# Side-chain changes in a minibinder against a mycobacterial IrrE N-terminal-like protein

The binder covered a surface formed mainly by the C-terminal helices and loops of an IrrE N-terminal-like domain-containing protein from Mycobacterium. This surface combined hydrophobic and acidic side chains, with two arginines from an earlier helix alongside.

Target sequence: MIDRDQLQVERRSTVAHELVHDERRVYPTEPALRIREETLVERTAARRLIELPDLVDALRACSSRHASDVADHLWVDRPMLEARMESLDPVEVAELEHHLEDQWLWIP

Starting binder, 88 residues: GPLSPAERRRRAINRRKIEWLFGQPLRRVRNGEPNVRRMLKAYAALYAKKTSDPELRRQLQRLEGRVDALPPLEAIARIRAIAERILA

In silico complex, binder last:
């Protein structure tokens, strides 16, 4: 069974990720530095694909807070959503709390 | 019992929020990522604004000023402990 919407979601996430790699052109030789660079690329791509207001809307719409439902709402794959959550700074957290109170919590 | 079901739920949600929020800087320290101290100063400022307790606010303000002088894991632990008291 082929899910066309799932393939488009994966393509969109992959393109954003690869574009950030192409822009940065950082290729560390040390394994730990490679992991750090990949994490930075993932977070950068995630912030581009998922603006904070859209994240708020998705969290509000998906009352169960299941990662797959939130990711589907945003048209990204789950790793990209996780990267967006990891990219949150304290100002963004305060905004989430303002709009969602204690309901913005990510449910594993 | 002494705690209502609603209060138990609120406390559980706050514990998970704290675990999630402070897991981020912990992972960044373990990965050797830059700018963890900048994030910690911002967390201290966030919770200083959030609390109505003037003593906790003073502690966070002092801690914000000392983050660069502390080991990152110690700064995380101290800011987290105060945030837990604020959200309790």
């Amino acid at each position: 069974m082929i899910d066309r919407d799932q393939l488009q979601v994966e393509r969109r996430s992959t393109v954003a990720h690869e574009l950030v790699h192409d822009e940065r052109r950082v290729y560390p030789t040390e394994p730990a530095l490679r992991i750090r660079e990949e994490t930075l690329v993932e977070r950068t791509a995630a912030r581009r694909l998922i603006e904070l207001p859209d994240l708020v809307d998705a969290l509000r719409a998906c009352s169960s807070r299941h990662a797959s439902d939130v990711a589907d709402h945003l048209w990204v794959d789950r790793p990209m959503l996780e990267a967006r959550m990891e990219s949150l700074d304290p100002v963004e957290v305060a905004e989430l709390e303002h709009h969602l109170e204690d309901q913005w919590l990510w449910i594993p | 019992g002494p705690l209502s079901p609603a209060e138990r739920r609120r406390r559980a949600i706050n514990r998970r929020k704290i675990e999630w929020l402070f897991g981020q800087p912990l992972r960044r320290v373990r990965n050797g990522e830059p700018n963890v101290r900048r994030m910690l100063k911002a967390y201290a400022a966030l919770y200083a604004k959030k609390t109505s307790d003037p003593e906790l606010r003073r502690q966070l303000q002092r801690l914000e000023g000392r983050v660069d002088a502390l080991p990152p894991l110690e700064a995380i632990a101290r800011i987290r402990a105060i945030a837990e008291r604020i959200l309790a």

The binder's first helix faced target M85, E86, L88, V93, E97, D102 and W104. The following loop reached target R36 and R43, and the second helix met target P90 and E97.

All structures and effects on binding described here are computed estimates, not measurements. Each trial altered the best design so far, called the parent, and was compared with it.

## Trial 1: K to M at position 17

Changing K to M at position 17 made the design rank far worse. Binder K17, in the first helix, had formed a salt bridge with target E97, and the variant could not be placed reliably. Methionine has similar reach but no charge, which suggested that the ion pair mattered. The parent was kept.

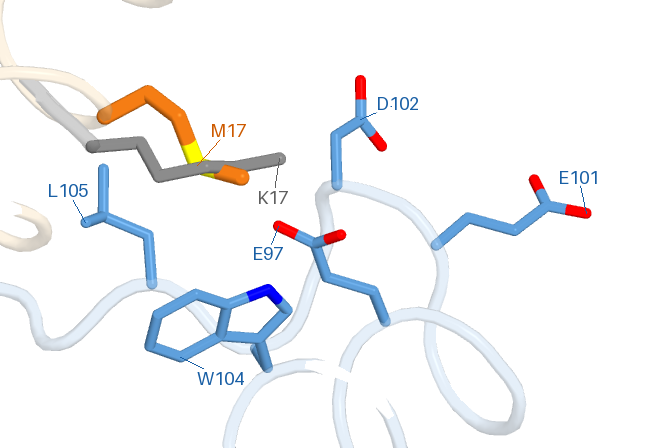
K to M at position 17, overlaid on the parent's pose near target E97, D102 and W104, with the old side chain gray, the new one orange and target residues blue. Here and below, any dashes link polar atoms that lie close in one sampled model; a bond that most other predictions lack is treated as absent in the text.

## Trial 2: W to Y at position 20, Y to I at position 43

With W to Y at position 20 and Y to I at position 43, the design ranked worse and was dropped. Binder W20 had rested on target M85, L88 and W104, and binder Y43, in the second helix, on target P90. The variant's placement was uncertain. Both side chains became smaller, possibly weakening hydrophobic packing, but their effects could not be separated.

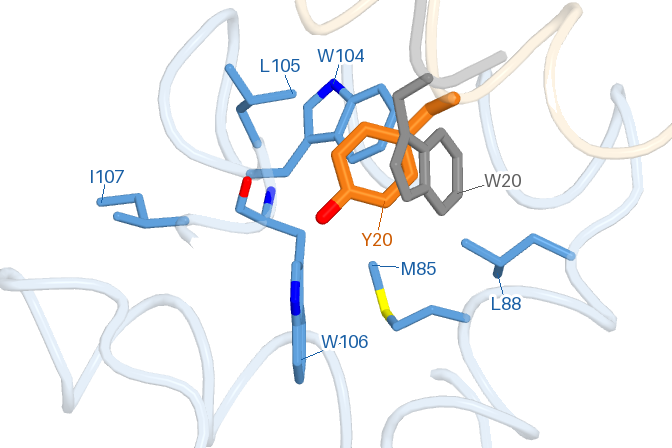
W to Y at position 20, overlaid on the parent's pose near target M85, L88 and W104.

## Trial 3: R to N at position 27, R to E at position 28

The modelled interface deteriorated after R to N at position 27 and R to E at position 28. Both first-helix arginines had engaged target E86, R27 by a salt bridge and R28 by a hydrogen bond to its backbone. No dependable binding geometry emerged. Losing both may have outweighed any relief of repulsion between binder R28 and target R43. Neither change was kept.

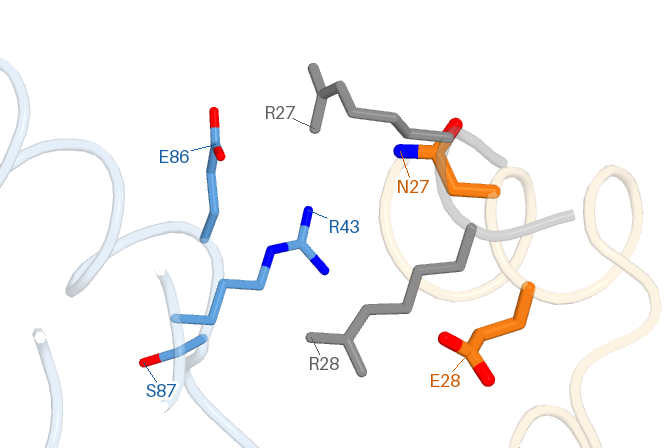
R to N at position 27 and R to E at position 28, with target R43, E86 and S87.

## Trial 4: R to K at position 27

R to K at position 27 ranked better, and this variant became the parent. Lysine preserved the positive charge and the salt bridge with target E86, while binder I13 lost contact with target D102. The contacts did not explain the advantage over arginine.

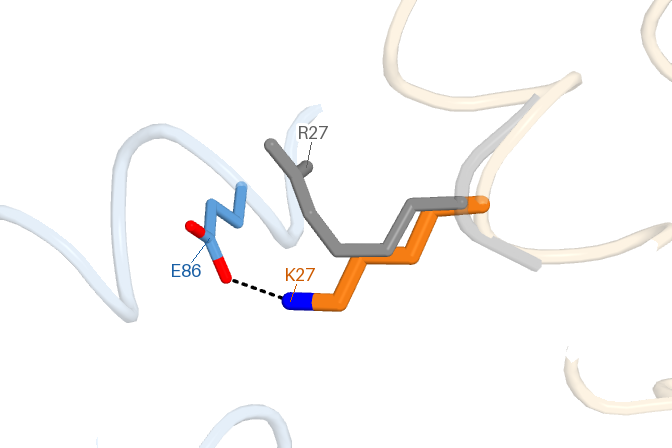
R to K at position 27, with target E86.

## Trial 5: Y to F at position 43

A worse ranking followed Y to F at position 43, so tyrosine stayed. Binder Y43 had covered target P90 and V93, whereas phenylalanine, lacking the hydroxyl, met only P90. Binder W20 also lost target L88 and W104, although binder K17 gained target D102 and binder L46 gained target V93. The small change may have shifted packing across the interface.

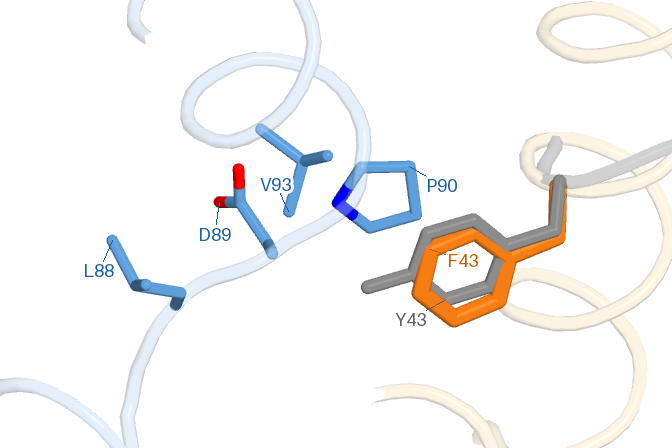
Y to F at position 43, with target P90 and V93.

## Trial 6: Q to N at position 24

Q to N at position 24 ranked far worse and was discarded. In the parent, this first-helix glutamine lay against target E86. Asparagine formed a hydrogen bond to that residue's backbone, but binder M39 lost contact with target P90. The shorter side chain may have made its bond at the expense of the wider fit.

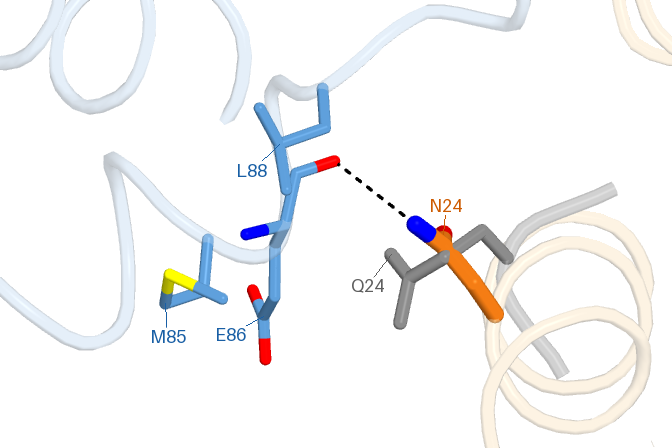
Q to N at position 24, with target M85, E86 and L88.

## Trial 7: R to Q at position 10

The ranking was essentially unchanged by R to Q at position 10. Binder R10, early in the first helix, had made no consistent contact, while glutamine formed a hydrogen bond with target D102. Such a peripheral bond may offer little over bonding to water. The parent was retained.

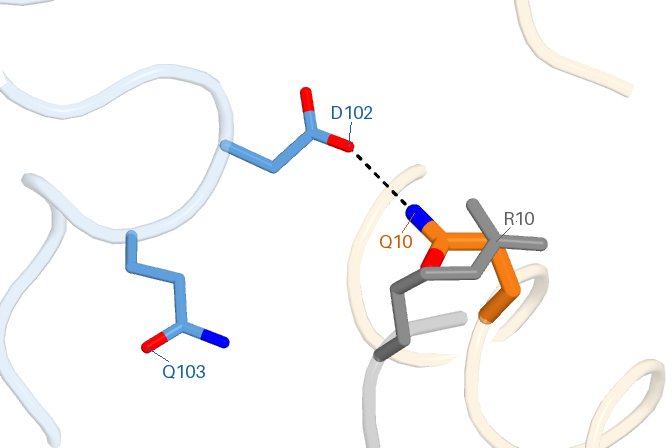
R to Q at position 10, with target D102 and Q103.

## Trial 8: R to M at position 10, E to N at position 33

Together, R to M at position 10 and E to N at position 33 ranked far worse and were set aside. Binder E33, in the loop, had leaned on target R36 and formed a salt bridge with target R43. The variant had no reliable position on the target. Since binder R10 had no lasting contact, the lost negative charge was the likelier cause, though this trial did not isolate it.

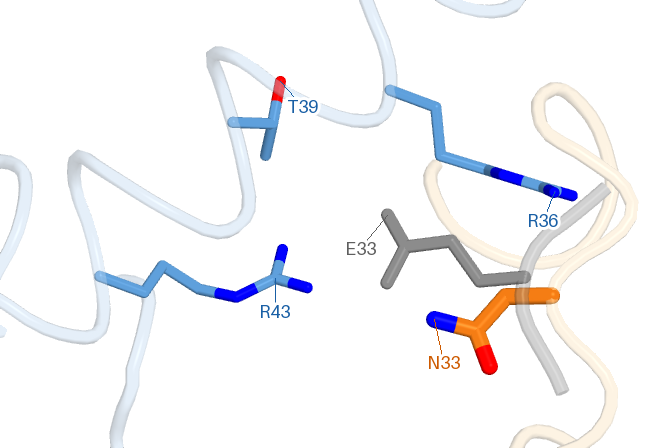
E to N at position 33, overlaid on the parent's pose near target R36, T39 and R43.

## Trial 9: E to M at position 33

The modelled interface deteriorated sharply with E to M at position 33, which was rejected. Methionine could not replace the salt bridge to target R43, and the binder's placement again became uncertain. This single change supported a need for negative charge beside the target's arginines.

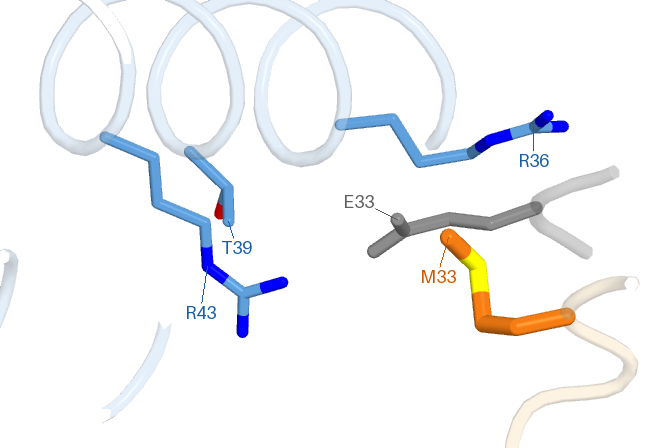
E to M at position 33, with target R36, T39 and R43.

## Trial 10: K to L at position 50

K to L at position 50 produced a far worse ranking, and lysine was kept. From the second helix, binder K50 had formed salt bridges with target E97 and D102. Leucine made no persistent contact, presumably being too short and nonpolar for these acidic partners.

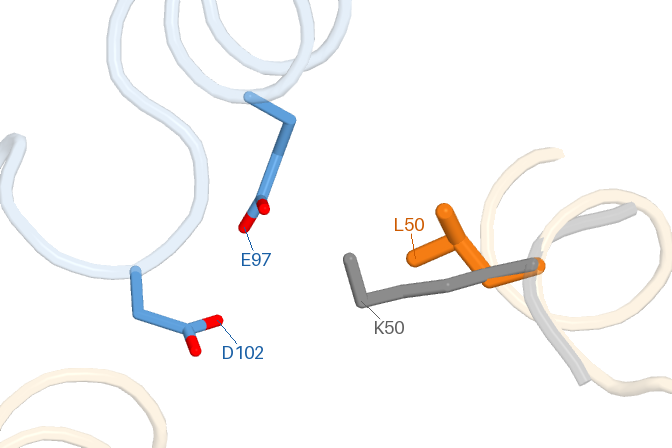
K to L at position 50, with target E97 and D102.

## Trial 11: R to K at position 28

The design with R to K at position 28 ranked far worse and was dropped. Lysine remained near the like charge of target R43 but lost the hydrogen bond to the target E86 backbone. Binder Y43 also lost target V93. Arginine's longer reach and multiple hydrogen-bond donors therefore seemed more important here than charge alone.

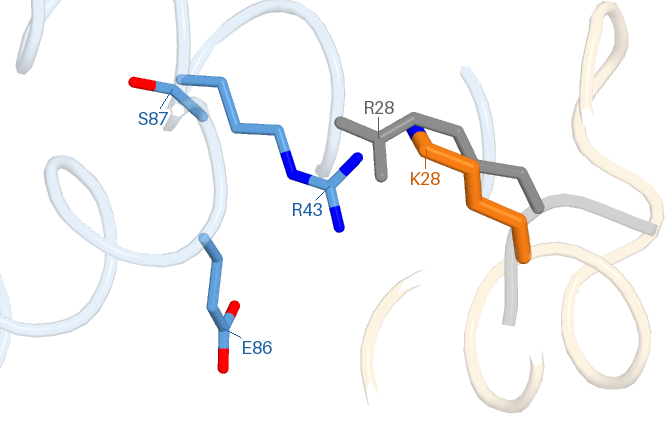
R to K at position 28, with target R43, E86 and S87.

## Trial 12: R to Q at position 28, M to N at position 39

R to Q at position 28 with M to N at position 39 ranked worse, leaving the parent in place. Glutamine removed the charge clash with target R43 but also lost the bond to target E86, making no regular contact. In the second helix, binder N39 still touched target P90, as methionine had. The missing bond was a plausible cause, but the more polar residue against proline could have contributed.

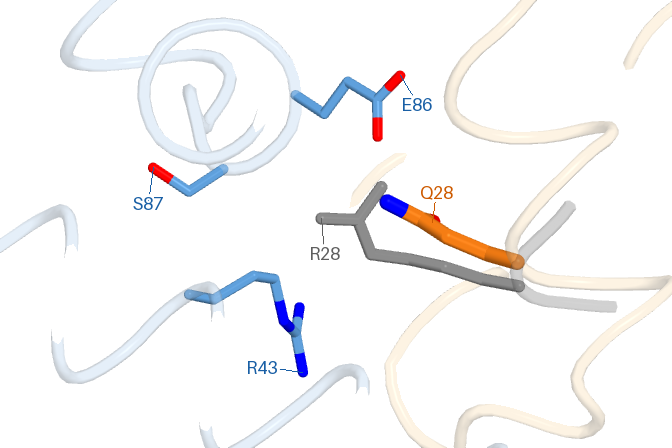
R to Q at position 28, with target R43, E86 and S87.

## Trial 13: R to L at position 10, Y to E at position 47

Combining R to L at position 10 with Y to E at position 47 ranked far worse, and neither was kept. Neither original residue had consistently touched the target, so lost contacts did not explain the variant's uncertain placement. The new second-helix glutamate may have been repelled by target E97, and both changes made the binder less positive.

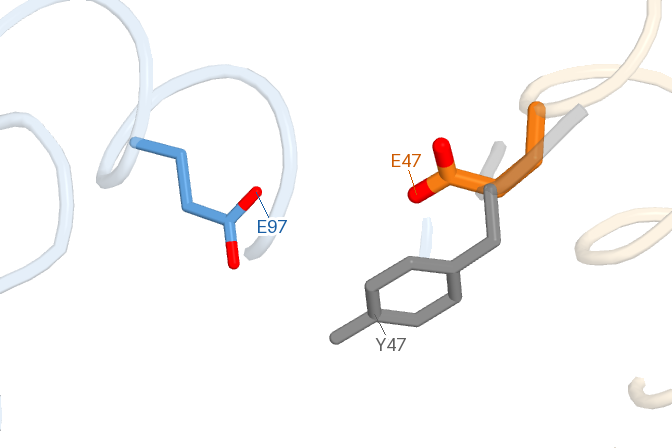
Y to E at position 47, overlaid on the parent's pose near target E97.

## Trial 14: R to Y at position 16, W to F at position 20

The modelled interface improved with R to Y at position 16 and W to F at position 20, giving a new parent. Binder R16, in the first helix, had only grazed target L105, I107 and P108. Tyrosine settled against all three and target W106, and its ring plausibly suited this hydrophobic tail. Binder F20 kept target M85 and L105, gave up L88 and W104, and gained E86. Binder R28 also came to rest against target R43, while binder Y43 lost target V93. Neither change could be credited alone.

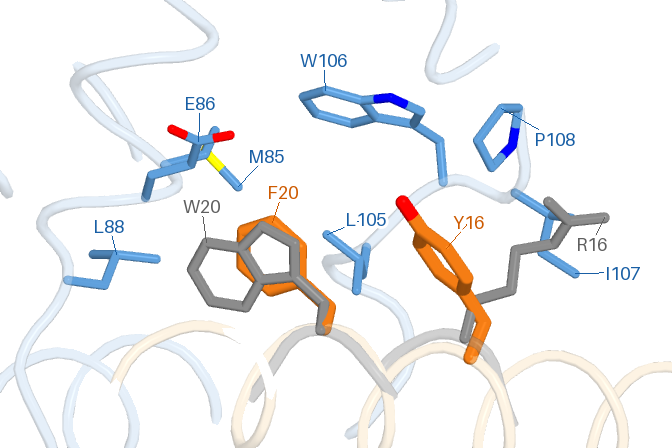
R to Y at position 16 and W to F at position 20, with target M85, E86 and L105 through P108.

## Trial 15: A to G at position 42

A to G at position 42 ranked better and was carried forward. This second-helix alanine had pressed against target P90, whereas glycine only brushed it, and binder Y43 regained target V93. Removing the methyl group may have let the helix sit more favorably, despite glycine's usual cost to helix stability.

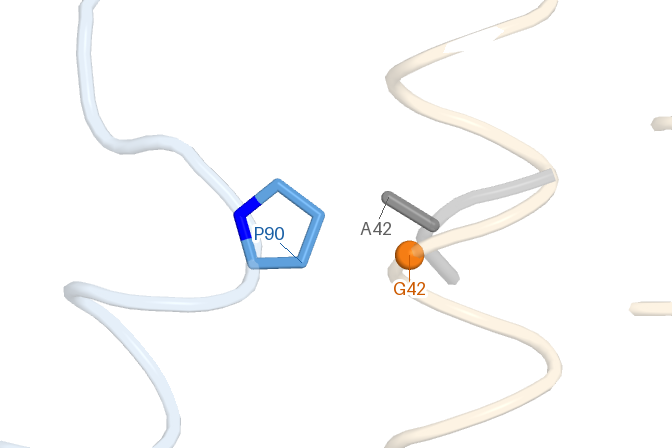
A to G at position 42, with target P90.

## Trial 16: L to I at position 21

L to I at position 21 made little difference to the ranking, so leucine stayed. This first-helix residue had contacted target V93 and W104. Isoleucine kept only W104, which binder F20 now also reached. The two similar hydrophobic side chains apparently allowed comparable packing.

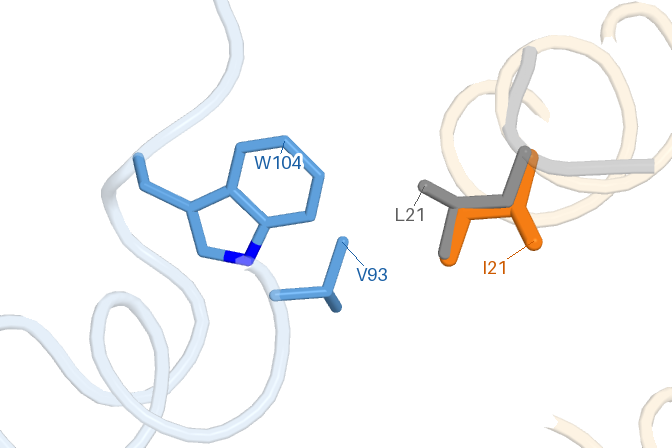
L to I at position 21, with target V93 and W104.

## Trial 17: N to S at position 14, M to I at position 39

The pair N to S at position 14 and M to I at position 39 ranked worse and was not adopted. Neither residue at binder position 14 made lasting contact, and isoleucine met target P90 as methionine had. Binder K17 lost target W104, while binder F20 gained it and lost target E86. These shifts did not clearly explain the result or implicate either change.

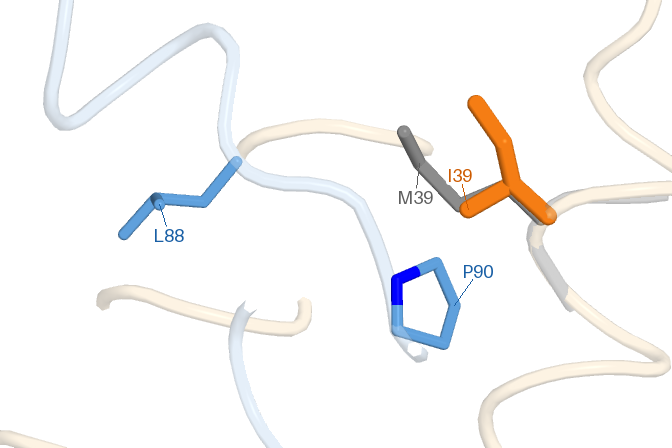
M to I at position 39, with target L88 and P90.

## Trial 18: E to Q at position 33

With E to Q at position 33, the modelled interface deteriorated, and glutamate was retained. The salt bridge with target R43 gave way to glancing contacts with target R36, T39 and R43, and binder R28 no longer rested against target R43. Because glutamine nearly matches glutamate in shape, charge was the likely difference.

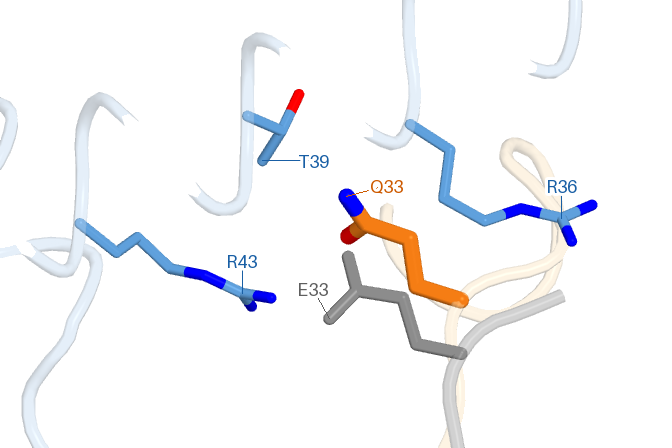
E to Q at position 33, with target R36, T39 and R43.

## The resulting design

The best design came from trial 15. It carried R to Y at position 16, W to F at position 20, R to K at position 27 and A to G at position 42. It ranked far better than the start, and its interface was predicted with confidence.

Final sequence: GPLSPAERRRRAINRYKIEFLFGQPLKRVRNGEPNVRRMLKGYAALYAKKTSDPELRRQLQRLEGRVDALPPLEAIARIRAIAERILA

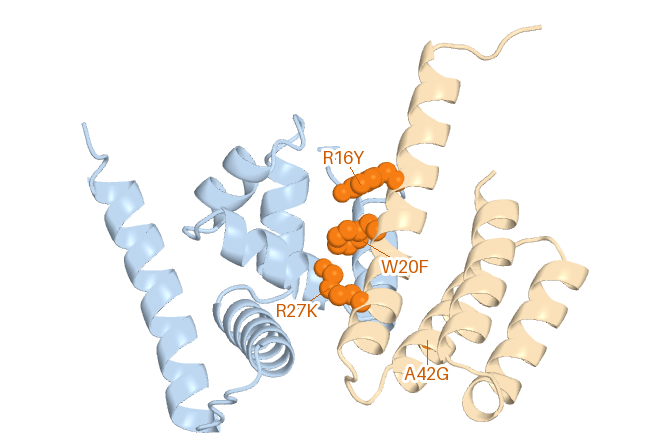
The final complex, with the target pale blue, the binder pale orange and side chains that differ from the start as orange spheres.

## What the predictions favor on this target

The predictions favored complementary charges around a hydrophobic center. Lysines at binder positions 17 and 50 paired with target E97, lysine at 27 with target E86, and glutamate at 33 with target R43. Target E86 also favored arginine at binder position 28 for its backbone bond, and glutamine at 24.

For packing, they favored binder Y16 and F20 as a pair against the target's hydrophobic tail and M85, with leucine or isoleucine at 21 against target W104. Over target P90 and V93, the preferred second helix carried M39, Y43 and a glycine at 42.

The predictions argued against removing charge at binder positions 17, 33 or 50, shortening Q24, or replacing R28 or Y43 even with close relatives. An acid near target E97 was also suspect, though never tested alone. An added hydrogen bond was not enough by itself to improve predicted binding.